# Design review: a minibinder for a DUF4279 domain-containing protein from Planctomycetota

Target sequence: MPKRTYTRAYVSARFRADELDPLTITQALLLPPDTQHRRGEPRLVRTKSGKVEQRTPFPAGSWSMSSEHWVESPRLHIHLLWLLEQLEPHQTAIDEIRANGVMADFFCYSCGLTSTPPSIPQTVRDRADALGFHIEIDHYNTSDGEDVG

Starting binder sequence: QKLTSKEKKKNRDEFVLLFAKVIFAYLKSSGKKKEKLLELIEEMIEAYQEKAPKDPDYKEIAERLKKKAKKIISQ

Predicted starting complex, target first:
């Protein structure tokens, strides 16, 4: 097998708005979120000591569905394809959601042995555009922390 | 059986979330497991309608979700 430049990826499909009730998204799509919250809900985190601390409340409503536990691939576009397959049957519902001022995006996590983010095939970009989803890539170069030179 | 508006909303929210999870599990399953999940989908709609009488919003939501689920299942 060829040496892989990209080593880990996952994508979250997100719907966000200041006053979003995330169950509206679930009702419209019949897709379960991995995370959801409303504006003003307390953000609770567990510290290293095991204590639960409250952080700044969530500033907006959010609904998020992740590819992470469904797709086993380091290639970012494979994760995007999986989410597109889940969302595209619901084009009309998504159009209505967005018409109500709800922002839609794919938040992409990527790691690799390079600083260059992975390229996304134009056909995948076109399908995301057709749903009205922006693509945002958060890419990390991990070569500094590995033996591979 | 008497429910407040707040309790009715909570019951609707819990139903919608659980129903979506079962639909998704059905879509990702095969064989005997898929058949059992289809039975569960039908049972969930029936049980919910029995348990939350006289709430037109619940009836409308359940009918809409059943219609959408039927479309999804037939694909």

Every structure and every effect on binding described here was computed, and none was measured in an experiment.

## Helix 1 and the surface around target L30

The first candidate combined D13->P, A20->R and A69->R, and predicted binding worsened sharply. In the starting binder, D13 lay against target L23 and A20 against target L30, which A69 only grazed. The candidate had no reliable pose, so its contacts could not be read. Proline may have distorted helix 1, or the arginines may have been too large and charged for the surface around that leucine.

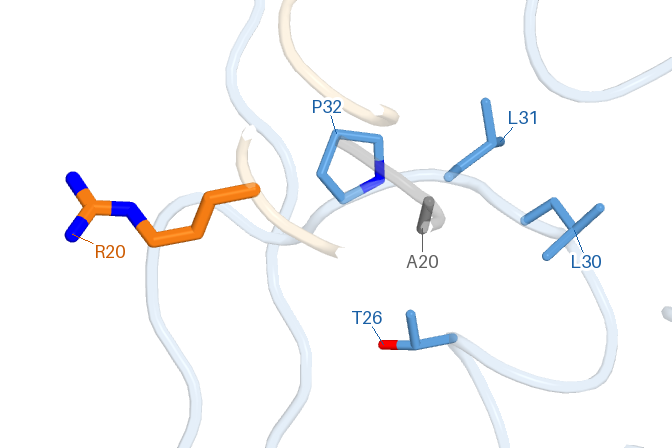
A20->R, with the variant laid onto the earlier pose near target T26, L30, L31 and P32; old side chains are gray, new ones orange and target residues blue. The close-ups each come from a single predicted structure, whose polar contacts are dashed; the text counts only contacts that most of the models share.

Relative to the starting design, I23->Y with F24->M gave a much poorer predicted binder. Binder I23 had been at the fringe of target L30, whereas F24 sat among target L31, P32, M65, W70 and W82. No dependable complex emerged. Flexible methionine may have been a poor replacement for a flat ring in that hydrophobic pocket, though the tyrosine could also have interfered.

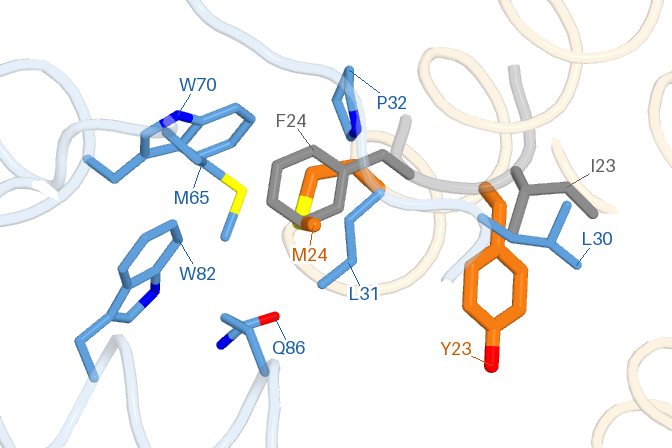
F24->M and I23->Y, shown with target L30, L31, P32, M65, W70 and W82.

When introduced together, V16->Q and L65->F impaired modelled binding. Binder V16 had rested on target T26 and Q27; glutamine hydrogen-bonded to Q27 but left T26. On helix 3, F65 kept the contact with target L30 and added Q27, while binder L17 gained target L23. These additions apparently did not make up for the fit of the original side chains.

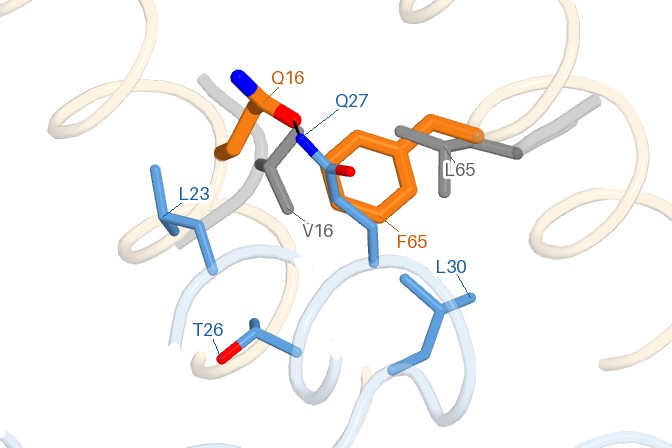
V16->Q and L65->F beside target L23, T26, Q27 and L30.

## The pocket at target W70 and W82

Next came L17->F, F24->H and K28->H, and computed binding fell steeply. Binder L17 had covered target P33, and K28 had lain on target W70 while hydrogen-bonding to Q86. The candidate could not be placed with confidence. Histidine kept a ring at position 24, but a smaller, more polar one, which plausibly suited the pocket less well.

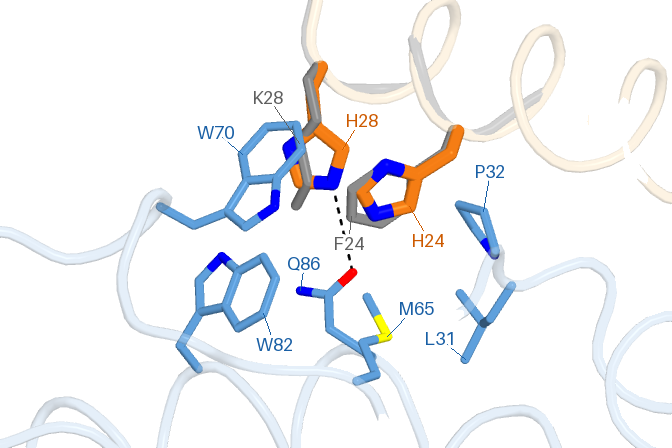
F24->H and K28->H among target L31, P32, M65, W70, W82 and Q86.

Compared with the starting design, L17->K, K28->S and L65->I made the binder far weaker in prediction, with no trustworthy pose even though F24 remained. Lysine put a charge where leucine had met target P33, serine was probably too short to reach target W70 or Q86, and isoleucine changed the shape facing target L30. Any of these could have contributed.

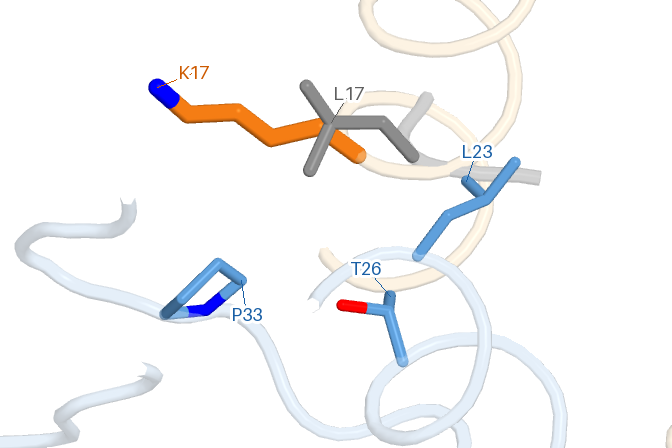
L17->K near target L23, T26 and P33.

Introducing V16->A, F24->Y and K28->F greatly impaired predicted binding, and the pose was again unresolved. Alanine offered less surface to target T26 and Q27, and tyrosine brought a hydroxyl to a largely nonpolar pocket. Burying a hydroxyl without a partner is costly, but these substitutions were not tested separately.

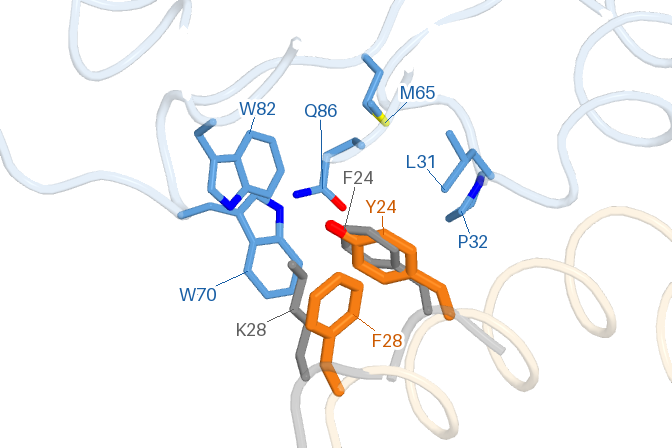
F24->Y and K28->F with target L31, P32, M65, W70, W82 and Q86.

## Helix 1 from end to end

With L27->K and R64->N, predicted binding improved. Binder L27 had made no steady contact, and K27 only brushed target L31; N64, like the arginine before it, just reached target Q27. Elsewhere, binder I23 settled onto target L30 and K28 left target W70. These small shifts did not clearly explain the gain. The candidate became the current lead, and both substitutions were carried forward.

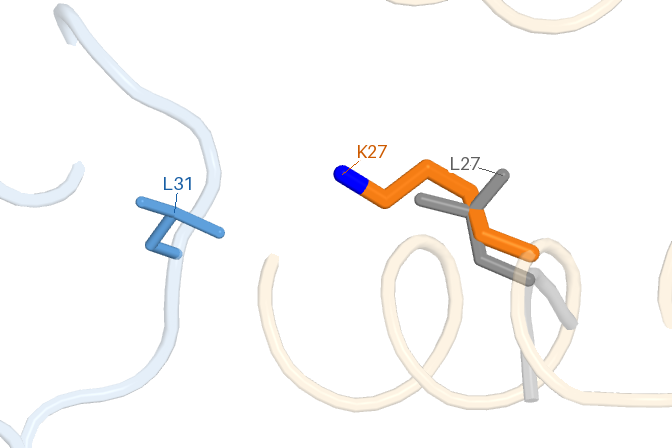
L27->K next to target L31.

Relative to the current lead, V16->F with F24->N produced a far poorer predicted binder, without a credible pose. In the lead, V16 touched target L23, T26 and Q27, and the contacts of F24 extended to target Q86. Asparagine probably left much of the pocket empty, while phenylalanine may have crowded the space that valine had filled.

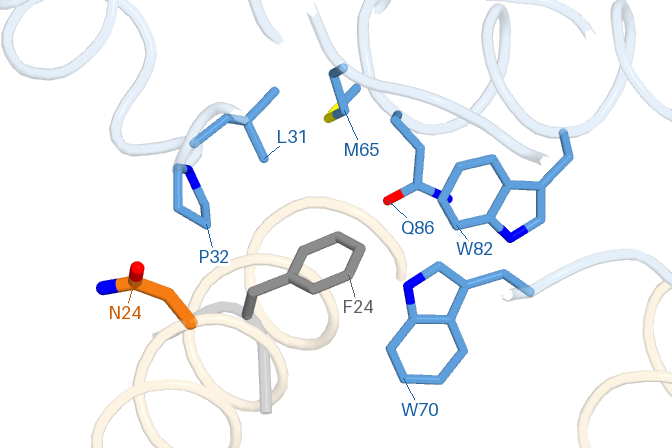
F24->N, shown with target L31, P32, M65, W70, W82 and Q86.

When added to the current lead, K9->S and D13->L weakened computed binding. Binder K9 had formed a salt bridge with target D21, despite lying near the like charge of target R38, and binder D13 had paired with R38. Serine made no lasting contact, and leucine kept only the packing on target L23. Losing both salt bridges probably outweighed any relief from repulsion.

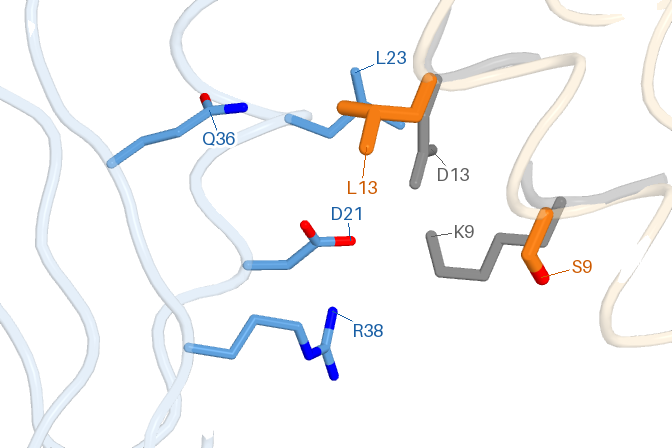
D13->L and K9->S near target D21, L23, Q36 and R38.

## Helix 3 and target Q27 to L30

The pair tested next was V16->S and K68->I, and modelled binding worsened greatly. Serine hydrogen-bonded to target Q27 but gave up L23 and T26. Binder K68 had stretched along target Q27, A28 and L30, whereas isoleucine met only L30. Both positions covered less of the target, and as with glutamine at 16, a new hydrogen bond did not appear to compensate.

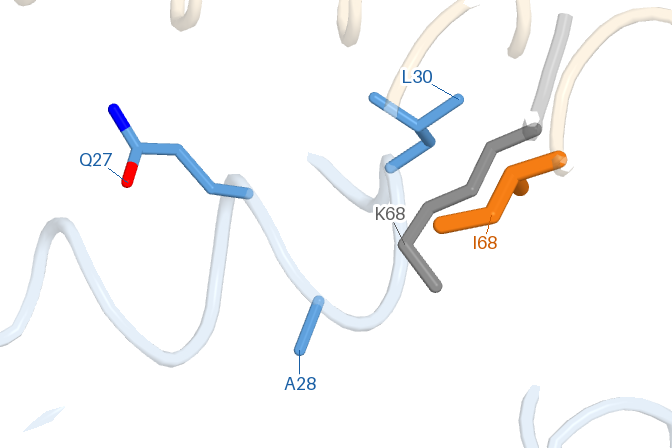
K68->I beside target Q27, A28 and L30.

Against the current lead, V16->M, L65->T and A69->L gave a much weaker predicted binder. Methionine retained target L23 and Q27 but missed T26. Binder T65 lost the hold that leucine had on target Q27, and L69 found no stable contact. Although binder A20 gained target P32, F19 and I72 both came off target L30, suggesting that the helices no longer sat closely around it.

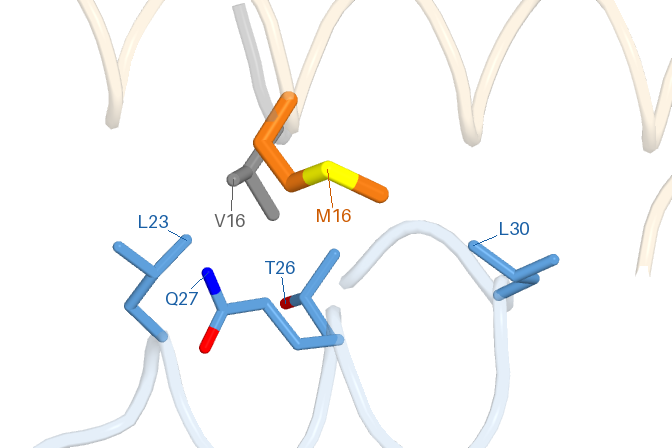
V16->M with target L23, T26, Q27 and L30.

Brought in together, K27->I, N64->H and A69->F reduced predicted binding. Binder H64 packed against target Q27 and hydrogen-bonded to its backbone, but neither I27 nor F69 engaged the target. Binder K68 lost target A28, and I72 lost target L30. That second loss had also accompanied leucine at 69, so bulk there may have displaced the end of helix 3.

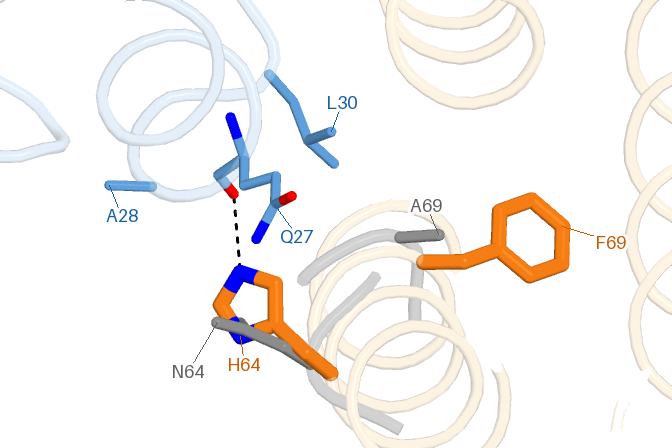
N64->H and A69->F near target Q27, A28 and L30.

## The binder face spanning target L30 and W70

For F19->L with K28->M, the prediction was stronger binding. Binder L19 touched target L30 more lightly than phenylalanine had. Methionine traded the lysine's hydrogen bond to target Q86 for packing on W70, a natural partner for a flexible nonpolar chain. Binder A20 gained target L31 and P32, while D13 lost its salt bridge to target R38 and V16 slipped off target L23. Closer packing around the pocket may have been responsible, though neither substitution was isolated. Both were kept in the new lead.

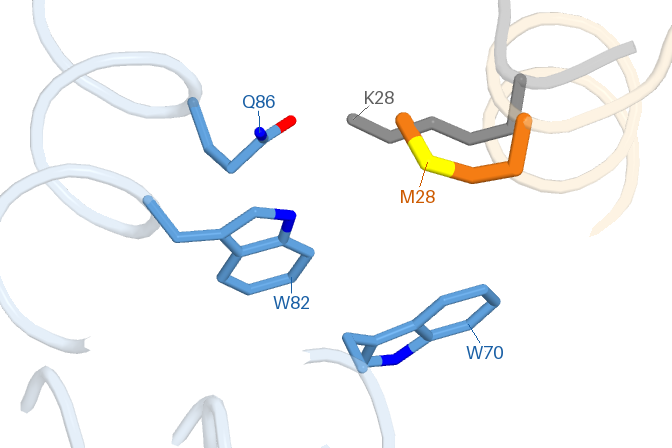
K28->M beside target W70, W82 and Q86.

Relative to the current lead, A20->G and I23->L made a poorer binder in the model. Binder A20 had nestled against target L30, L31 and P32, but glycine only skimmed L30 and P32. Binder L23 kept the contact with target L30, and L19 moved onto it too. The alanine methyl seemed the likelier loss, since it had filled space and favors a helix more than glycine does.

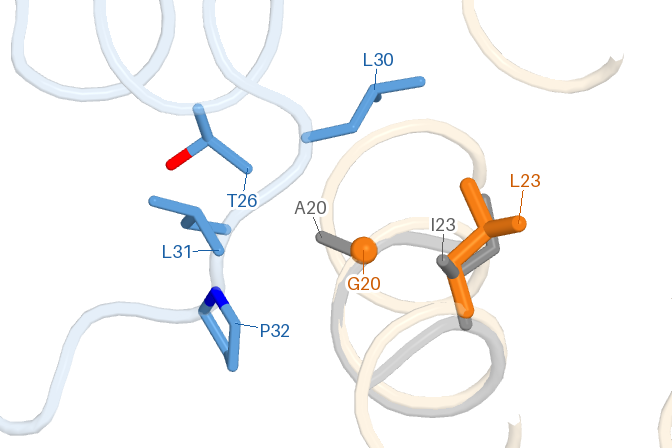
A20->G and I23->L with target T26, L30, L31 and P32.

When placed in the current lead, D13->L, V16->A and L65->H severely impaired predicted binding and left no convincing pose. Binder D13 had contacted target L23, V16 had covered target T26 and Q27, and L65 had lightly touched target Q27 and L30. Leucine at 13 had been compatible with a pose earlier, which cast some suspicion on the smaller side chain at 16 or the polar ring at 65.

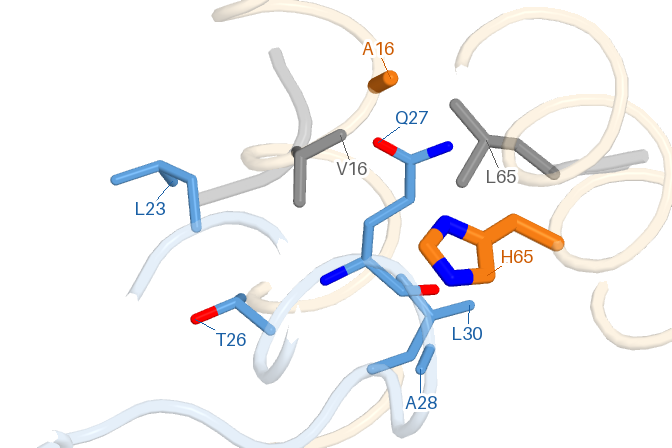
L65->H and V16->A, with the variant laid onto the earlier pose near target L23, T26, Q27, A28 and L30.

## The flanks at target L29 and W70

Another candidate carried Y48->L, I61->T and K68->L, and computed binding improved. Position 48, on binder helix 2, had no steady target contact before or after. Binder T61 packed on target Q27, which isoleucine had only grazed, and L68 exchanged the lysine's contact with target A28 for L29 and L30. Binder V16 also regained target L23, L19 packed on target L30, and L65 on target Q27. Leucine at 68 plausibly suited the neighboring target leucines, but its share of the gain was not isolated. All three substitutions passed into the lead.

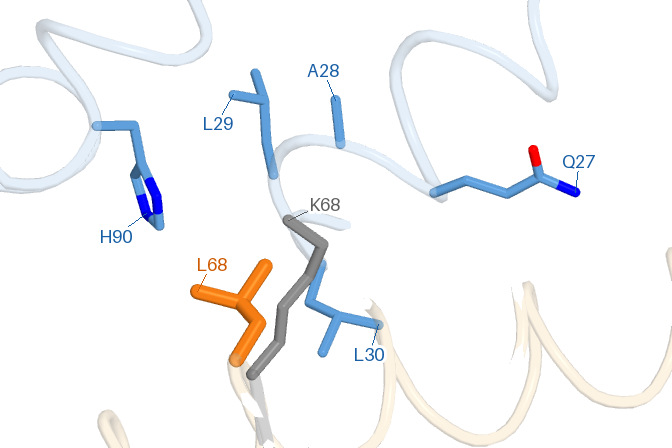
K68->L with target Q27, A28, L29, L30 and H90.

Compared with the current lead, L19->I, M28->Q and K71->E yielded a far weaker predicted binder. Binder I19 lost target L30, Q28 still lay on target W70, and position 71 stayed clear of the target. Binder K21 gained target P32, but L17 left target L23, T61 left target Q27 and L68 left target L29. The scattered losses suggested a shift in how the binder sat, without revealing which substitution caused it.

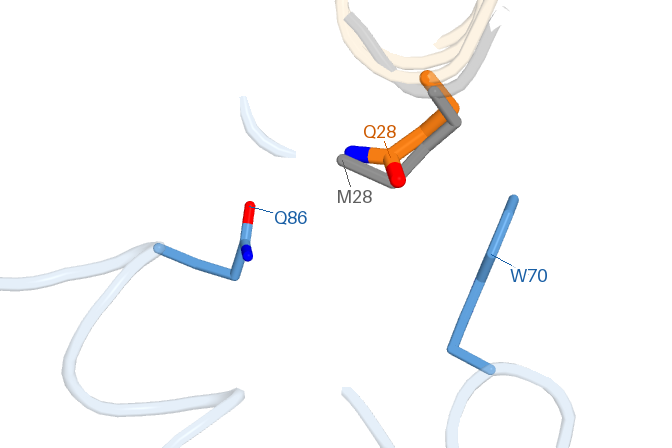
M28->Q beside target W70 and Q86.

## What the predictions favor for this target

The best design carried F19->L, L27->K, K28->M, Y48->L, I61->T, R64->N and K68->L. It was predicted to bind far better than the start, with a confidently modelled interface.

Final binder sequence: QKLTSKEKKKNRDEFVLLLAKVIFAYKMSSGKKKEKLLELIEEMIEALQEKAPKDPDYKETAENLKKLAKKIISQ

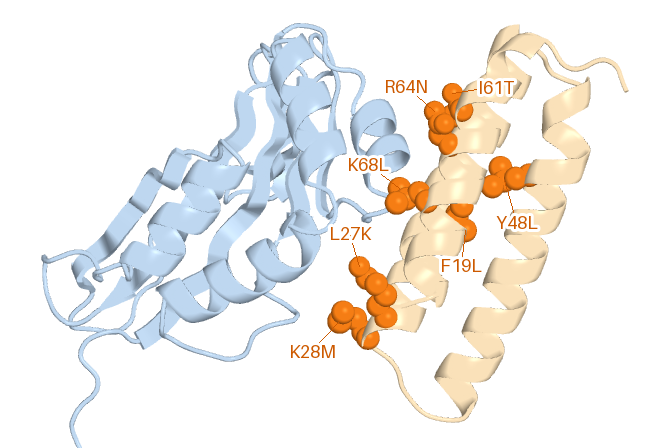
The whole final complex, with the target pale blue, the binder pale orange and side chains that differ from the start as orange spheres.

The predictions favored a mostly hydrophobic interface built on binder helices 1 and 3. Binder F24 filled the pocket formed by target L31, P32, M65, W70, W82 and Q86. Every candidate that replaced it lost its pose, although each carried other substitutions. Beside it, methionine at 28 supplied nonpolar packing on target W70.

Target L30 was the other focus, surrounded by binder L19, A20, I23, L65, L68 and I72. The favored arrangement had small alanines at 20 and 69 and leucines at 65 and 68, the latter also reaching target L29. Compact V16 bridged target L23, T26 and Q27, with binder L17 on target L23 and P33 and binder T61 on target Q27. At the polar edge, the models favored keeping K9, paired with target D21, and D13, near target R38.

The changes to avoid, with the caveat that all were tested in combination, were replacing F24 or V16, putting glycine or arginine at 20, adding bulk at 69, and removing both charges at 9 and 13. Candidates that gained a hydrogen bond to target Q27 while losing nonpolar packing were consistently predicted to bind less well.